Nanobody mutations on dynein light chain roadblock

The target is dynein light chain roadblock, from Dictyostelia, and the binder is a nanobody.

Target sequence: MNVELEESFKKIQSHKGVVGVLIINKQGSVIKSTFDQEVSLSYSKVILDMFPKAHDLLKVNDNNDELSFFRVRSKDNDIMVTPDKDFFLMVVNKINK
Starting nanobody, numbered sequentially from its first residue: EVQLVESGGGLVQPGGSLRLSCTASGMSFDVYFIGWYRQAPGNQRELAATIFGGGIAEYADSVKGRFTISRDKNTVYLQMNSLKPEDTAVYYCHLLDISKILNATDYWGQGTQVTVSS

Co-folded model of the target and the binder:
């Protein structure tokens, strides 16, 4: 068990405004999640599909650039996805004010 | 290492206003929560306001409608209006850096005193 990953997950999950957290590996396996299994797998598939496309978009502007993260914002939600080493972190934040 | 520099505290009369600022440095990316906690004497430190990424703000119920958090680049501001004696506290800038998935890390400023008294 990776103690650092567990501690990071708990910190992020408990932050005010966070309504969901998902950590997957680069192969799409769910490592930690606040969602049920089916929702987690659905997010994983979409993340793996979207990340290369977001990276390609950036590369059109500057072929040597590297993607730091991408964010999708709707009226009610902000979904941020960031890579770090062998993982993706997804954080869902509620916008409702 | 992330460093947080706070300013803007002081003494103000009830009904008055103050604006706190916190400048953050040392972050790698725009992947963090930043905001303000406060601690009154004899109480636990509590969230006042926080902002994530592109401007998603959250507030404690006790300050909604009176406080406004905003961000300009690496500086976060807390506009505090209609101040009450109950708002008297040390206000701490807080940053949670989540760019390192295996090591999400909290950072705290030194605190700035806000005193609301007639």
């Amino acid at each position: 068990m990776n103690v650092e990953l567990e501690e990071s997950f708990k910190k992020i999950q408990s932050h005010k405004g966070v309504v969901g957290v998902l950590i997957i590996n680069k192969q799409g396996s769910v490592i930690k999640s606040t969602f049920d299994q089916e929702v987690s797998l659905s997010y994983s598939k979409v993340i793996l599909d979207m990340f290369p496309k977001a990276h390609d978009l950036l590369k059109v502007n500057d072929n040597n650039d590297e993607l730091s993260f991408f964010r999708v914002r709707s009226k009610d939600n902000d979904i941020m996805v960031t890579p770090d080493k062998d993982f993706f972190l997804m954080v869902v934040n509620k916008i409702n004010k | 290492e992330v460093q947080l520099v706070e300013s803007g505290g002081g003494l103000v009369q009830p009904g008055g206003s103050l604006r706190l600022s916190c400048t953050a440095s040392g972050m790698s990316f725009d992947v963090y929560f930043i905001g303000w906690y406060r601690q009154a004497p004899g109480n636990q430190r509590e969230l006042a306001a926080t902002i994530f990424g592109g401007g998603i703000a959250e507030y404690a119920d006790s300050v909604k409608g009176r406080f406004t958090i905003s961000r300009d680049k690496n500086t976060v501001y807390l506009q505090m209006n209609s101040l009450k004696p109950e708002d008297t506290a040390v206000y701490y800038c807080h940053l949670l850096d989540i760019s390192k998935i295996l090591n999400a890390t909290d950072y705290w400023g030194q605190g700035t005193q806000v005193t609301v008294s007639s």

The structures and the effects described here are computed by a structure prediction model, and no experiment has confirmed them.

Would you be able to tell me whether Phe33Asp/Gly55Arg, one mutation in CDR1 and one in CDR2, damages the interface between this binder and the target?
Result: Yes, binding likely suffers, and by a large margin, so the baseline stays as it is. In the baseline, binder Phe33 packs against target His15 and Val18, while Gly55 only comes near target Arg73. The mutant has no reliable predicted placement, so its new contacts can't be read. Asp33 would put a negative charge where an aromatic ring met Val18, a plausible cause, but the pair doesn't separate the two mutations.

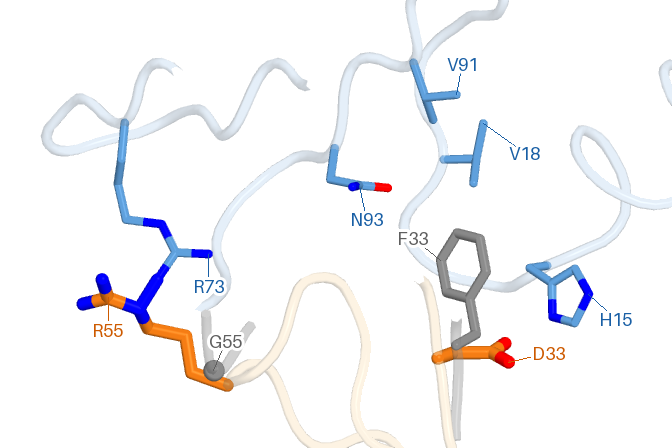
Phe33Asp/Gly55Arg, with the old side chains in gray, the new ones in orange and target residues His15, Val18, Arg73, Val91 and Asn93 in blue. Here and below, any dashes link polar atoms that lie close in one sampled model; some don't hold up in repeat predictions, and the text doesn't count them.

Does Ser99Thr/Asn103Leu, both in CDR3, confer improved recognition of the target?
Result: No, recognition is predicted to worsen, and the baseline is kept. The backbone of binder Asn103 hydrogen-bonds to target Ser8; Leu103 is merely nearby. Thr99 sits close to target Pro83, where Ser99 was close to Asp84. Elsewhere, Glu58 gains a hydrogen bond to the backbone of Lys16, but packing by Leu47 on Lys16, Glu58 on Gly17 and Ile101 on Phe88 disappears. The drop may reflect these combined losses; neither mutation can be blamed alone.

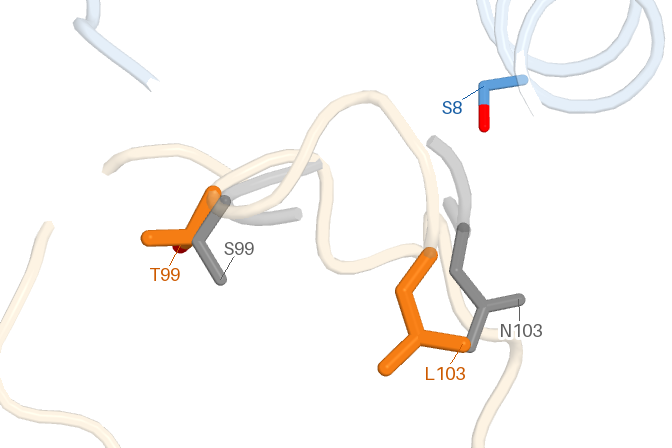
Ser99Thr/Asn103Leu, shown near target Ser8.

Does the Ile101Met variant, changed in the middle of CDR3, bind the target less well than the baseline?
Result: Yes, less well, according to the prediction, and the baseline doesn't change. Residue 101 itself keeps every listed contact: backbone hydrogen bonds to target Ser8 and Asp84, and packing on Ile23, Asp84, Phe87, Phe88 and Leu89. The losses are next door, where Leu102 no longer packs on Phe87, nor Ala104 on Ile12. Met is also hydrophobic but longer and more flexible, so it may fill this greasy site less neatly.

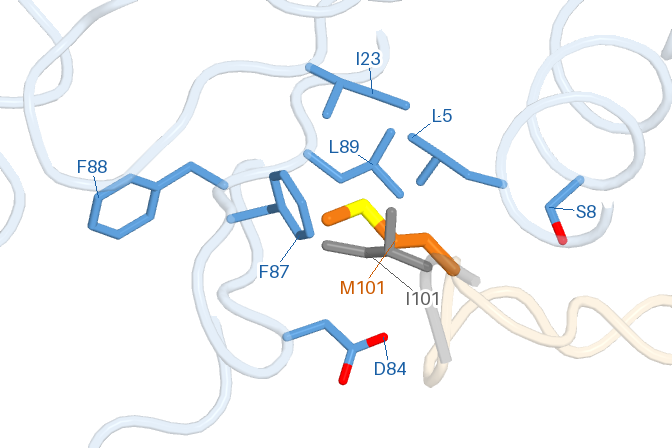
Ile101Met, among target residues Leu5, Ser8, Ile23, Asp84, Phe87, Phe88 and Leu89.

Summarise the binding consequence of the Ile101His/Thr105Gln variant, mutated twice in CDR3, for the target.
Result: Reduced binding is predicted, and strongly reduced; the baseline stands. Ile101 is the residue that packs among target Ile23, Phe87, Phe88 and Leu89, whereas Thr105 only approaches Lys11. No dependable placement comes out for the mutant. A polar His ring is a poor match for such hydrophobic surroundings, which may explain the result, though the Gln105 mutation was made at the same time.

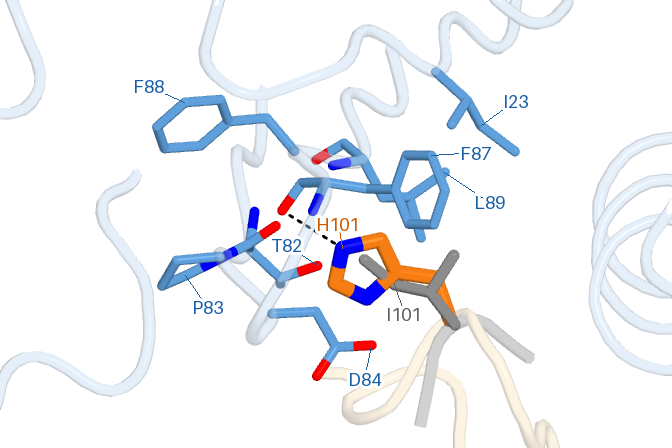
Ile101His, with target residues Ile23, Thr82, Pro83, Asp84, Phe87, Phe88 and Leu89.

Is Phe52Ile/Gly53Trp, two neighbours in CDR2, expected to be affinity-enhancing or affinity-reducing?
Result: Expected to be enhancing, so Ile52 and Trp53 are carried into the new baseline. Phe52 packs on target Met80 and Asn93; Ile52 keeps only Asn93. Gly53 has no side chain to offer and just comes near Arg71, but Trp53 packs on Arg71 and Met80 and hydrogen-bonds to Asp78. Asp30 and Thr50 also gain hydrogen bonds, to Ser68 and His15. The broad Trp ring probably adds useful contact, although the gain belongs to the pair.

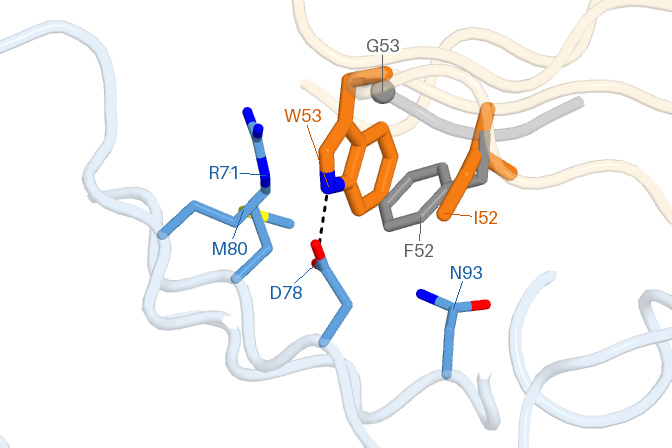
Phe52Ile/Gly53Trp, beside target residues Arg71, Asp78, Met80 and Asn93.

Assuming the Thr50Asn/Leu96Gln variant were built, with one mutation in CDR2 and one in CDR3, would it beat the baseline at binding the target?
Result: Probably not; it would fall well short, and the baseline remains. Asn50 keeps the hydrogen bond to target His15 but not the packing, and Gln96 still packs on Lys11, as Leu96 does. Yet the whole pose shifts. Asp30 loses its hydrogen bond to Ser68, Val31 its packing on Thr82 and Leu47 its packing on Lys16, while Phe33, Ile52 and Trp53 pick up new neighbours. The local contacts don't explain so large a fall, nor which mutation causes it.

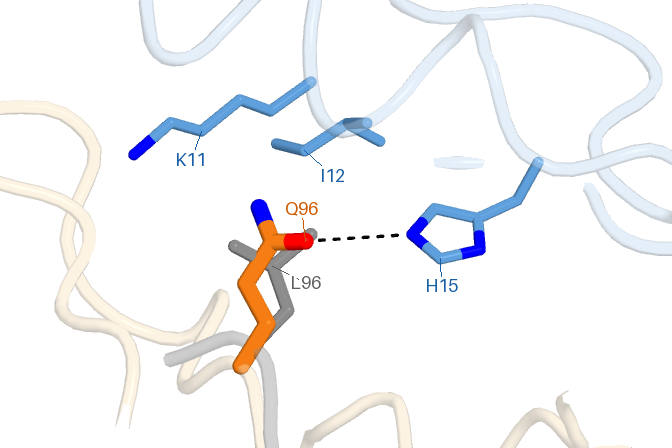
Leu96Gln, with target residues Lys11, Ile12 and His15.

Would you be able to tell me whether Ile52Thr, in CDR2, damages the interface between this binder and the target?
Result: Yes, binding likely suffers badly, and Ile52 stays in the baseline. Thr52 trades packing on target Asn93 for a hydrogen bond to the same residue. Asp30 swaps its hydrogen bond to Ser68 for a salt bridge with Arg71, but Val31 and Leu47 lose packing on Thr82 and Lys16. New polar contacts evidently don't rescue the prediction. Perhaps the smaller, more polar Thr gives up hydrophobic contact that matters here.

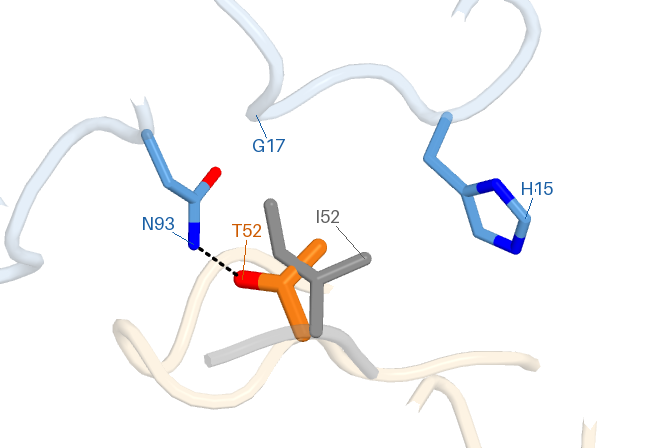
Ile52Thr, near target residues His15, Gly17 and Asn93.

Does Asp30Asn/Trp53Gly, spanning CDR1 and CDR2, confer improved recognition of the target?
Result: No, recognition is predicted to worsen greatly; the baseline keeps Asp30 and Trp53. Asn30 retains the hydrogen bond to target Ser68 but loses the packing on Phe69. Gly53 gives up Trp53's packing on Arg71 and Met80 and its hydrogen bond to Asp78, leaving only loose proximity. Removing a large aromatic side chain is a likely contributor, but the mutant doesn't isolate it from the change at 30.

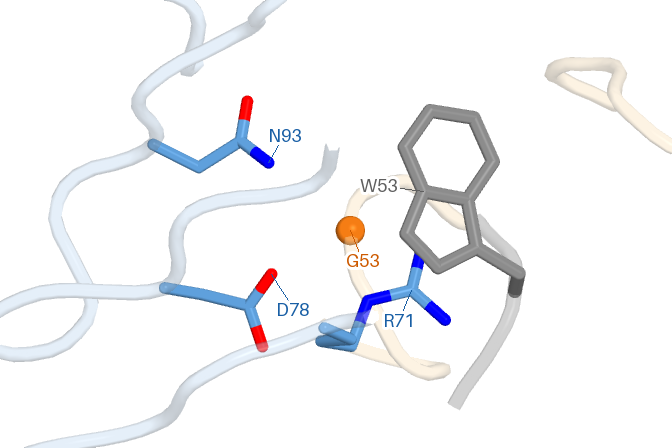
Trp53Gly, beside target residues Arg71, Asp78 and Asn93.

Does the Leu96Asn/Ile101Leu variant, with both mutations in CDR3, bind the target less well than the baseline?
Result: Yes, far less well by prediction, and neither mutation is kept. Leu96 packs on target Lys11, and Ile101 holds its hydrophobic site around Ile23, Phe87, Phe88 and Leu89. The mutant has no trustworthy placement. Asn96 is shorter and more polar than Leu, while Leu101 stays hydrophobic but branches differently from Ile; either change could matter, and the result doesn't say which.

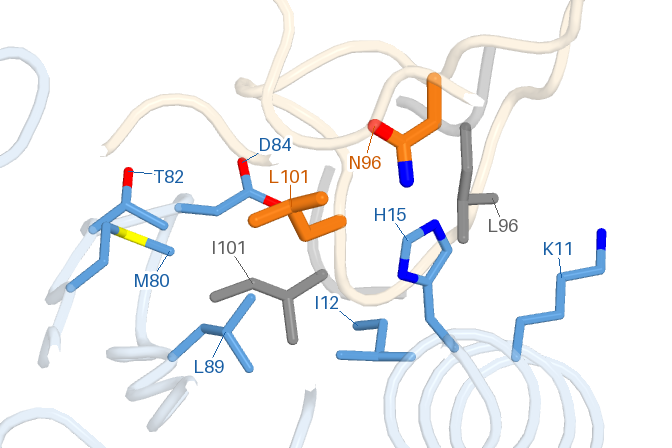
Leu96Asn/Ile101Leu, with target residues Lys11, Ile12, His15, Met80, Thr82, Asp84 and Leu89.

Summarise the binding consequence of the Ala104His variant, altered late in CDR3, for the target.
Result: Greatly reduced binding is predicted, so Ala104 stays. Its backbone hydrogen-bonds to target Ser8 and Lys11, and its side chain packs on Ser8. His104 holds no lasting contact with the target, and the pose moves: Asp30 leaves Ser68 and Phe69, and Val31 leaves Thr82, despite new packing by Phe33 on Ile12 and Ile52 on His15. A polar ring may simply be unwelcome at this position.

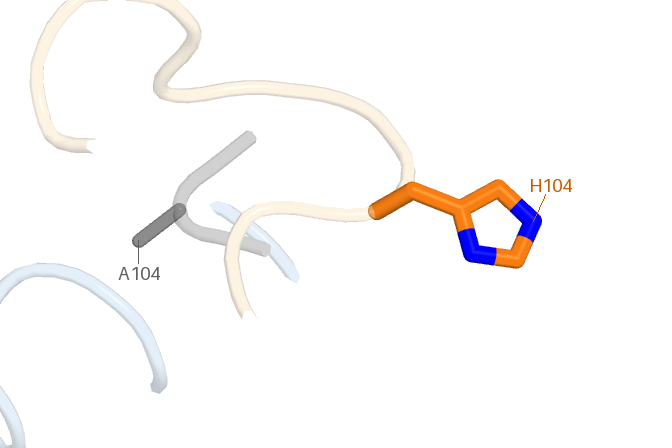
Ala104His, with no target residue close enough to be drawn.

Is Gly55Arg, in CDR2, expected to be affinity-enhancing or affinity-reducing?
Result: Expected to be enhancing, and Arg55 joins Ile52 and Trp53 in the new baseline. This is surprising from charge alone, because Arg55 lies near target Arg73, also positive. Gly54 loses its backbone hydrogen bond to Arg73, and Trp53 exchanges its hydrogen bond to Asp78 for one to Asn93. In return, Ile52 packs on His15 and Gly17. That extra packing may outweigh the repulsion, but the contacts don't settle the matter.

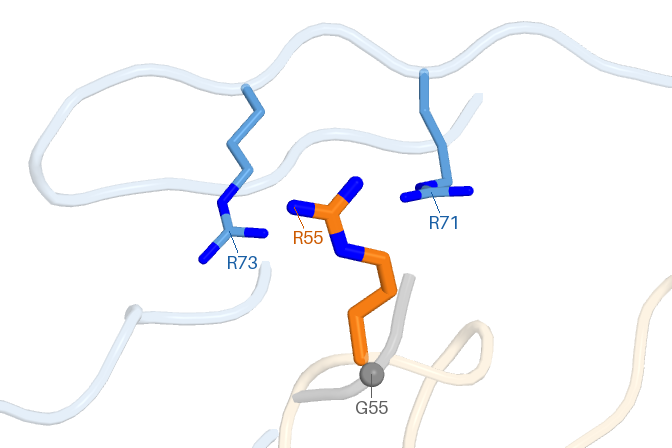
Gly55Arg, near target residues Arg71 and Arg73.

Assuming the Arg55Glu/Ile101Asp variant were built, changing CDR2 and CDR3 together, would it beat the baseline at binding the target?
Result: Probably not; it would fall far short, and the baseline holds. Glu55 replaces a charge that repels target Arg73 with one that could attract it, yet the mutant finds no convincing pose. Asp101 would place a negative charge among Ile23, Phe87, Phe88 and Leu89, where Ile packs. That makes residue 101 the likelier problem, though the mutations weren't separated.

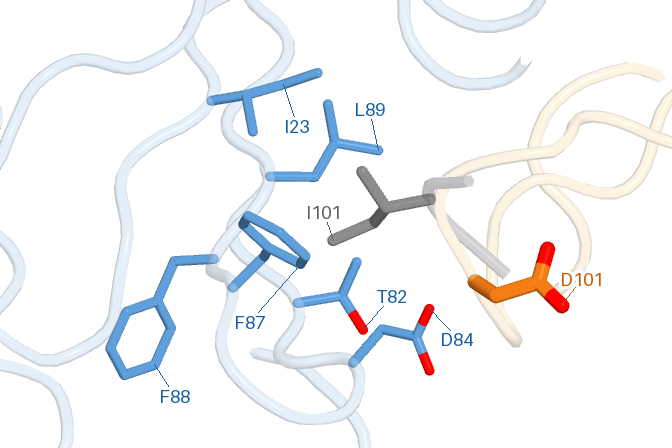
Ile101Asp, among target residues Ile23, Thr82, Asp84, Phe87, Phe88 and Leu89.

Would you be able to tell me whether Phe33Asn, in CDR1, damages the interface between this binder and the target?
Result: Yes, binding likely suffers severely, and Phe33 is retained. Phe33 packs on target His15 and Val18, and with Asn33 the predicted placement is no longer reliable. Here the mutation stands alone, so the loss can be assigned to it. A small polar side chain probably can't replace the hydrophobic contact of the aromatic ring.

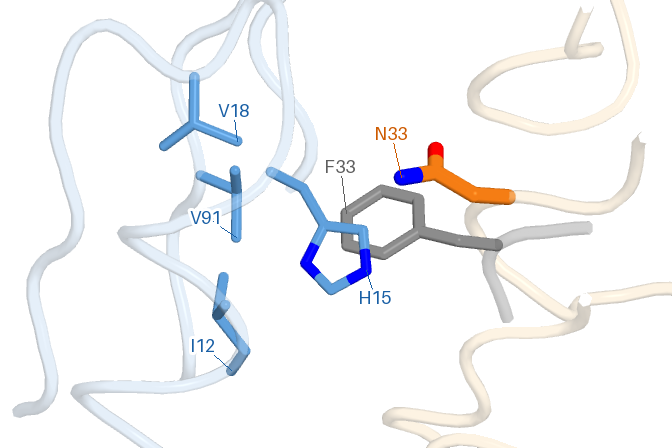
Phe33Asn, with target residues Ile12, His15, Val18 and Val91.

Does Ile101Tyr/Asp106Glu, both in CDR3, confer improved recognition of the target?
Result: No, recognition is predicted to worsen sharply, leaving the baseline unchanged. Ile101 packs in its hydrophobic site, and Asp106 forms a salt bridge with target Lys11. Glu106 preserves the negative charge on a longer side chain, while Tyr101 is much bulkier than Ile and carries a polar hydroxyl. No credible pose emerges. Crowding at 101 is a reasonable suspicion, not a demonstrated cause.

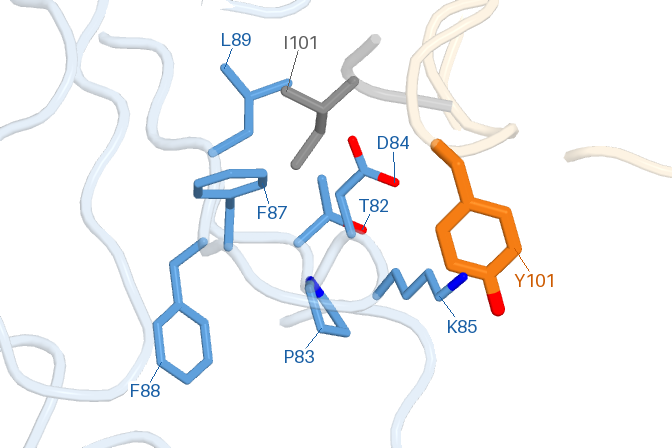
Ile101Tyr, with target residues Thr82, Pro83, Asp84, Lys85, Phe87, Phe88 and Leu89.

Does the Arg55Leu/Ala104Leu variant, mutated in CDR2 and CDR3, bind the target less well than the baseline?
Result: No, it is predicted to bind better, and both Leu residues enter the new baseline. Leu55 packs on target Arg73 without bringing a like charge. Leu104 packs on Ser8, Lys11 and Ile12, though the backbone hydrogen bonds from 104 to Ser8 and Lys11 go, as does the one from Asn103 to Ser8. Added hydrophobic packing may compensate for them. The two mutations share the credit.

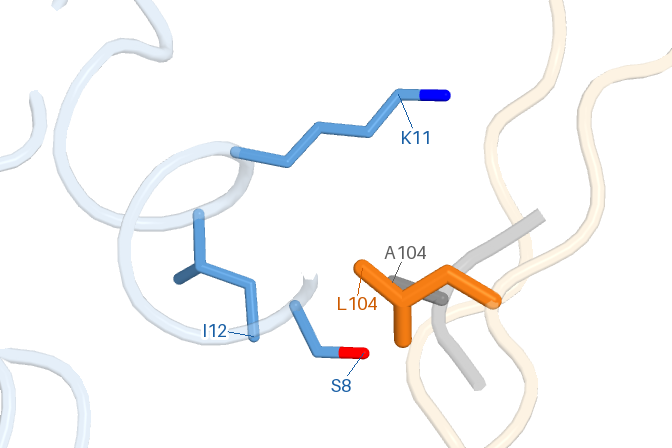
Ala104Leu, beside target residues Ser8, Lys11 and Ile12.

Summarise the binding consequence of the Glu58Thr variant, changed at the end of CDR2, for the target.
Result: Strongly reduced binding is predicted, and the baseline keeps Glu58. Glu58 packs on target Lys16 and Gly17; Thr58 keeps only Lys16, and Trp53 loses its packing on Val91. Thr is shorter and uncharged, so the mutant also gives up a negative charge near a positive Lys, which may be part of the cost.

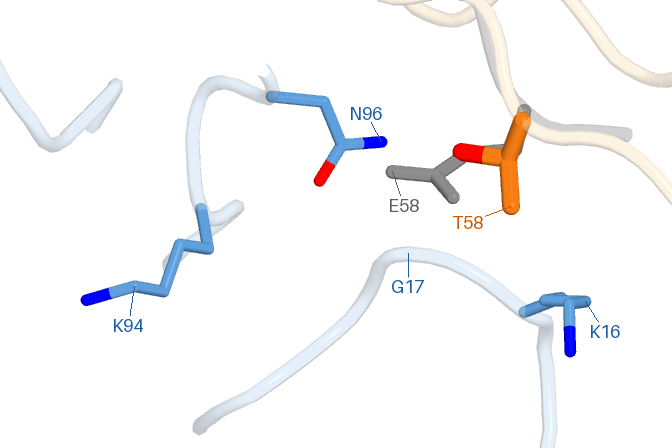
Glu58Thr, near target residues Lys16, Gly17, Lys94 and Asn96.

Is Thr50Ile/Asn103Asp, one mutation in CDR2 and one in CDR3, expected to be affinity-enhancing or affinity-reducing?
Result: Expected to be strongly reducing, so the baseline stands. Ile50 still packs on target His15, and Asp103 stays merely close to Ser8, as Asn103 was. There are even gains: Leu55 packs on Arg71, and Tyr59 and Asp61 both engage Lys16. Against them, Phe33 leaves Ile12, Leu47 leaves Lys16 and Ile52 leaves His15. These changes don't clearly account for the size of the drop.

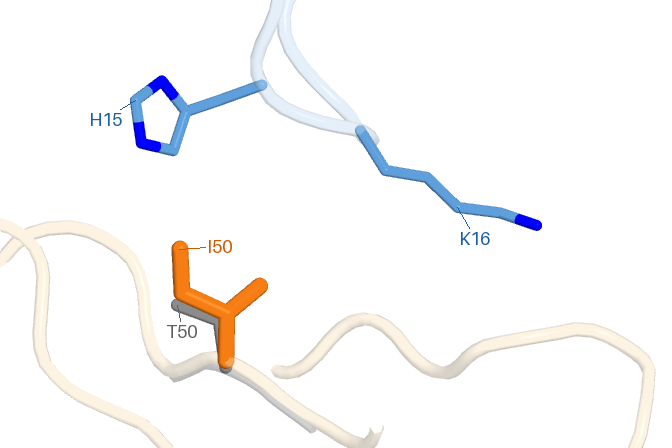
Thr50Ile, with target residues His15 and Lys16.

The overall best is therefore the baseline carrying Phe52Ile, Gly53Trp, Gly55Leu and Ala104Leu, predicted to be far better than the starting nanobody.

Final nanobody: EVQLVESGGGLVQPGGSLRLSCTASGMSFDVYFIGWYRQAPGNQRELAATIIWGLIAEYADSVKGRFTISRDKNTVYLQMNSLKPEDTAVYYCHLLDISKILNLTDYWGQGTQVTVSS

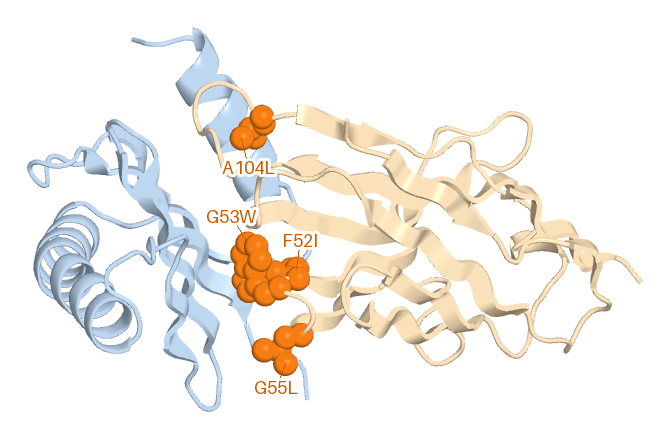
The whole final complex, with the target in pale blue, the binder in pale orange and the side chains that differ from the start as orange spheres.

What does this target want from a binder? The predictions favor a hydrophobic core with well-placed polar contacts around it. At 33, keep the aromatic Phe against target Ile12, His15 and Val18; Asn alone is costly. At 101, keep Ile for the site formed by Ile23, Phe87 and Leu89. Met alone is worse, and no mutant containing His, Leu, Asp or Tyr there does well, though each of those came with a second mutation.

In CDR2, Ile is favored over Thr at 52, and a broad aromatic Trp at 53 looks useful, although it was never tested alone. At 55, Arg improves on Gly, and Leu does better still when paired with Leu104. Position 104 appears to accept hydrophobic Leu but not His. Glu58, beside Lys16, is worth keeping, and so, more tentatively, is Asp106 with its salt bridge to Lys11. Avoid putting polar or charged side chains into the hydrophobic sites, and don't assume that a new hydrogen bond or salt bridge will repay lost packing. Positions 30, 50, 96 and 103 changed only alongside others, so their separate roles remain open.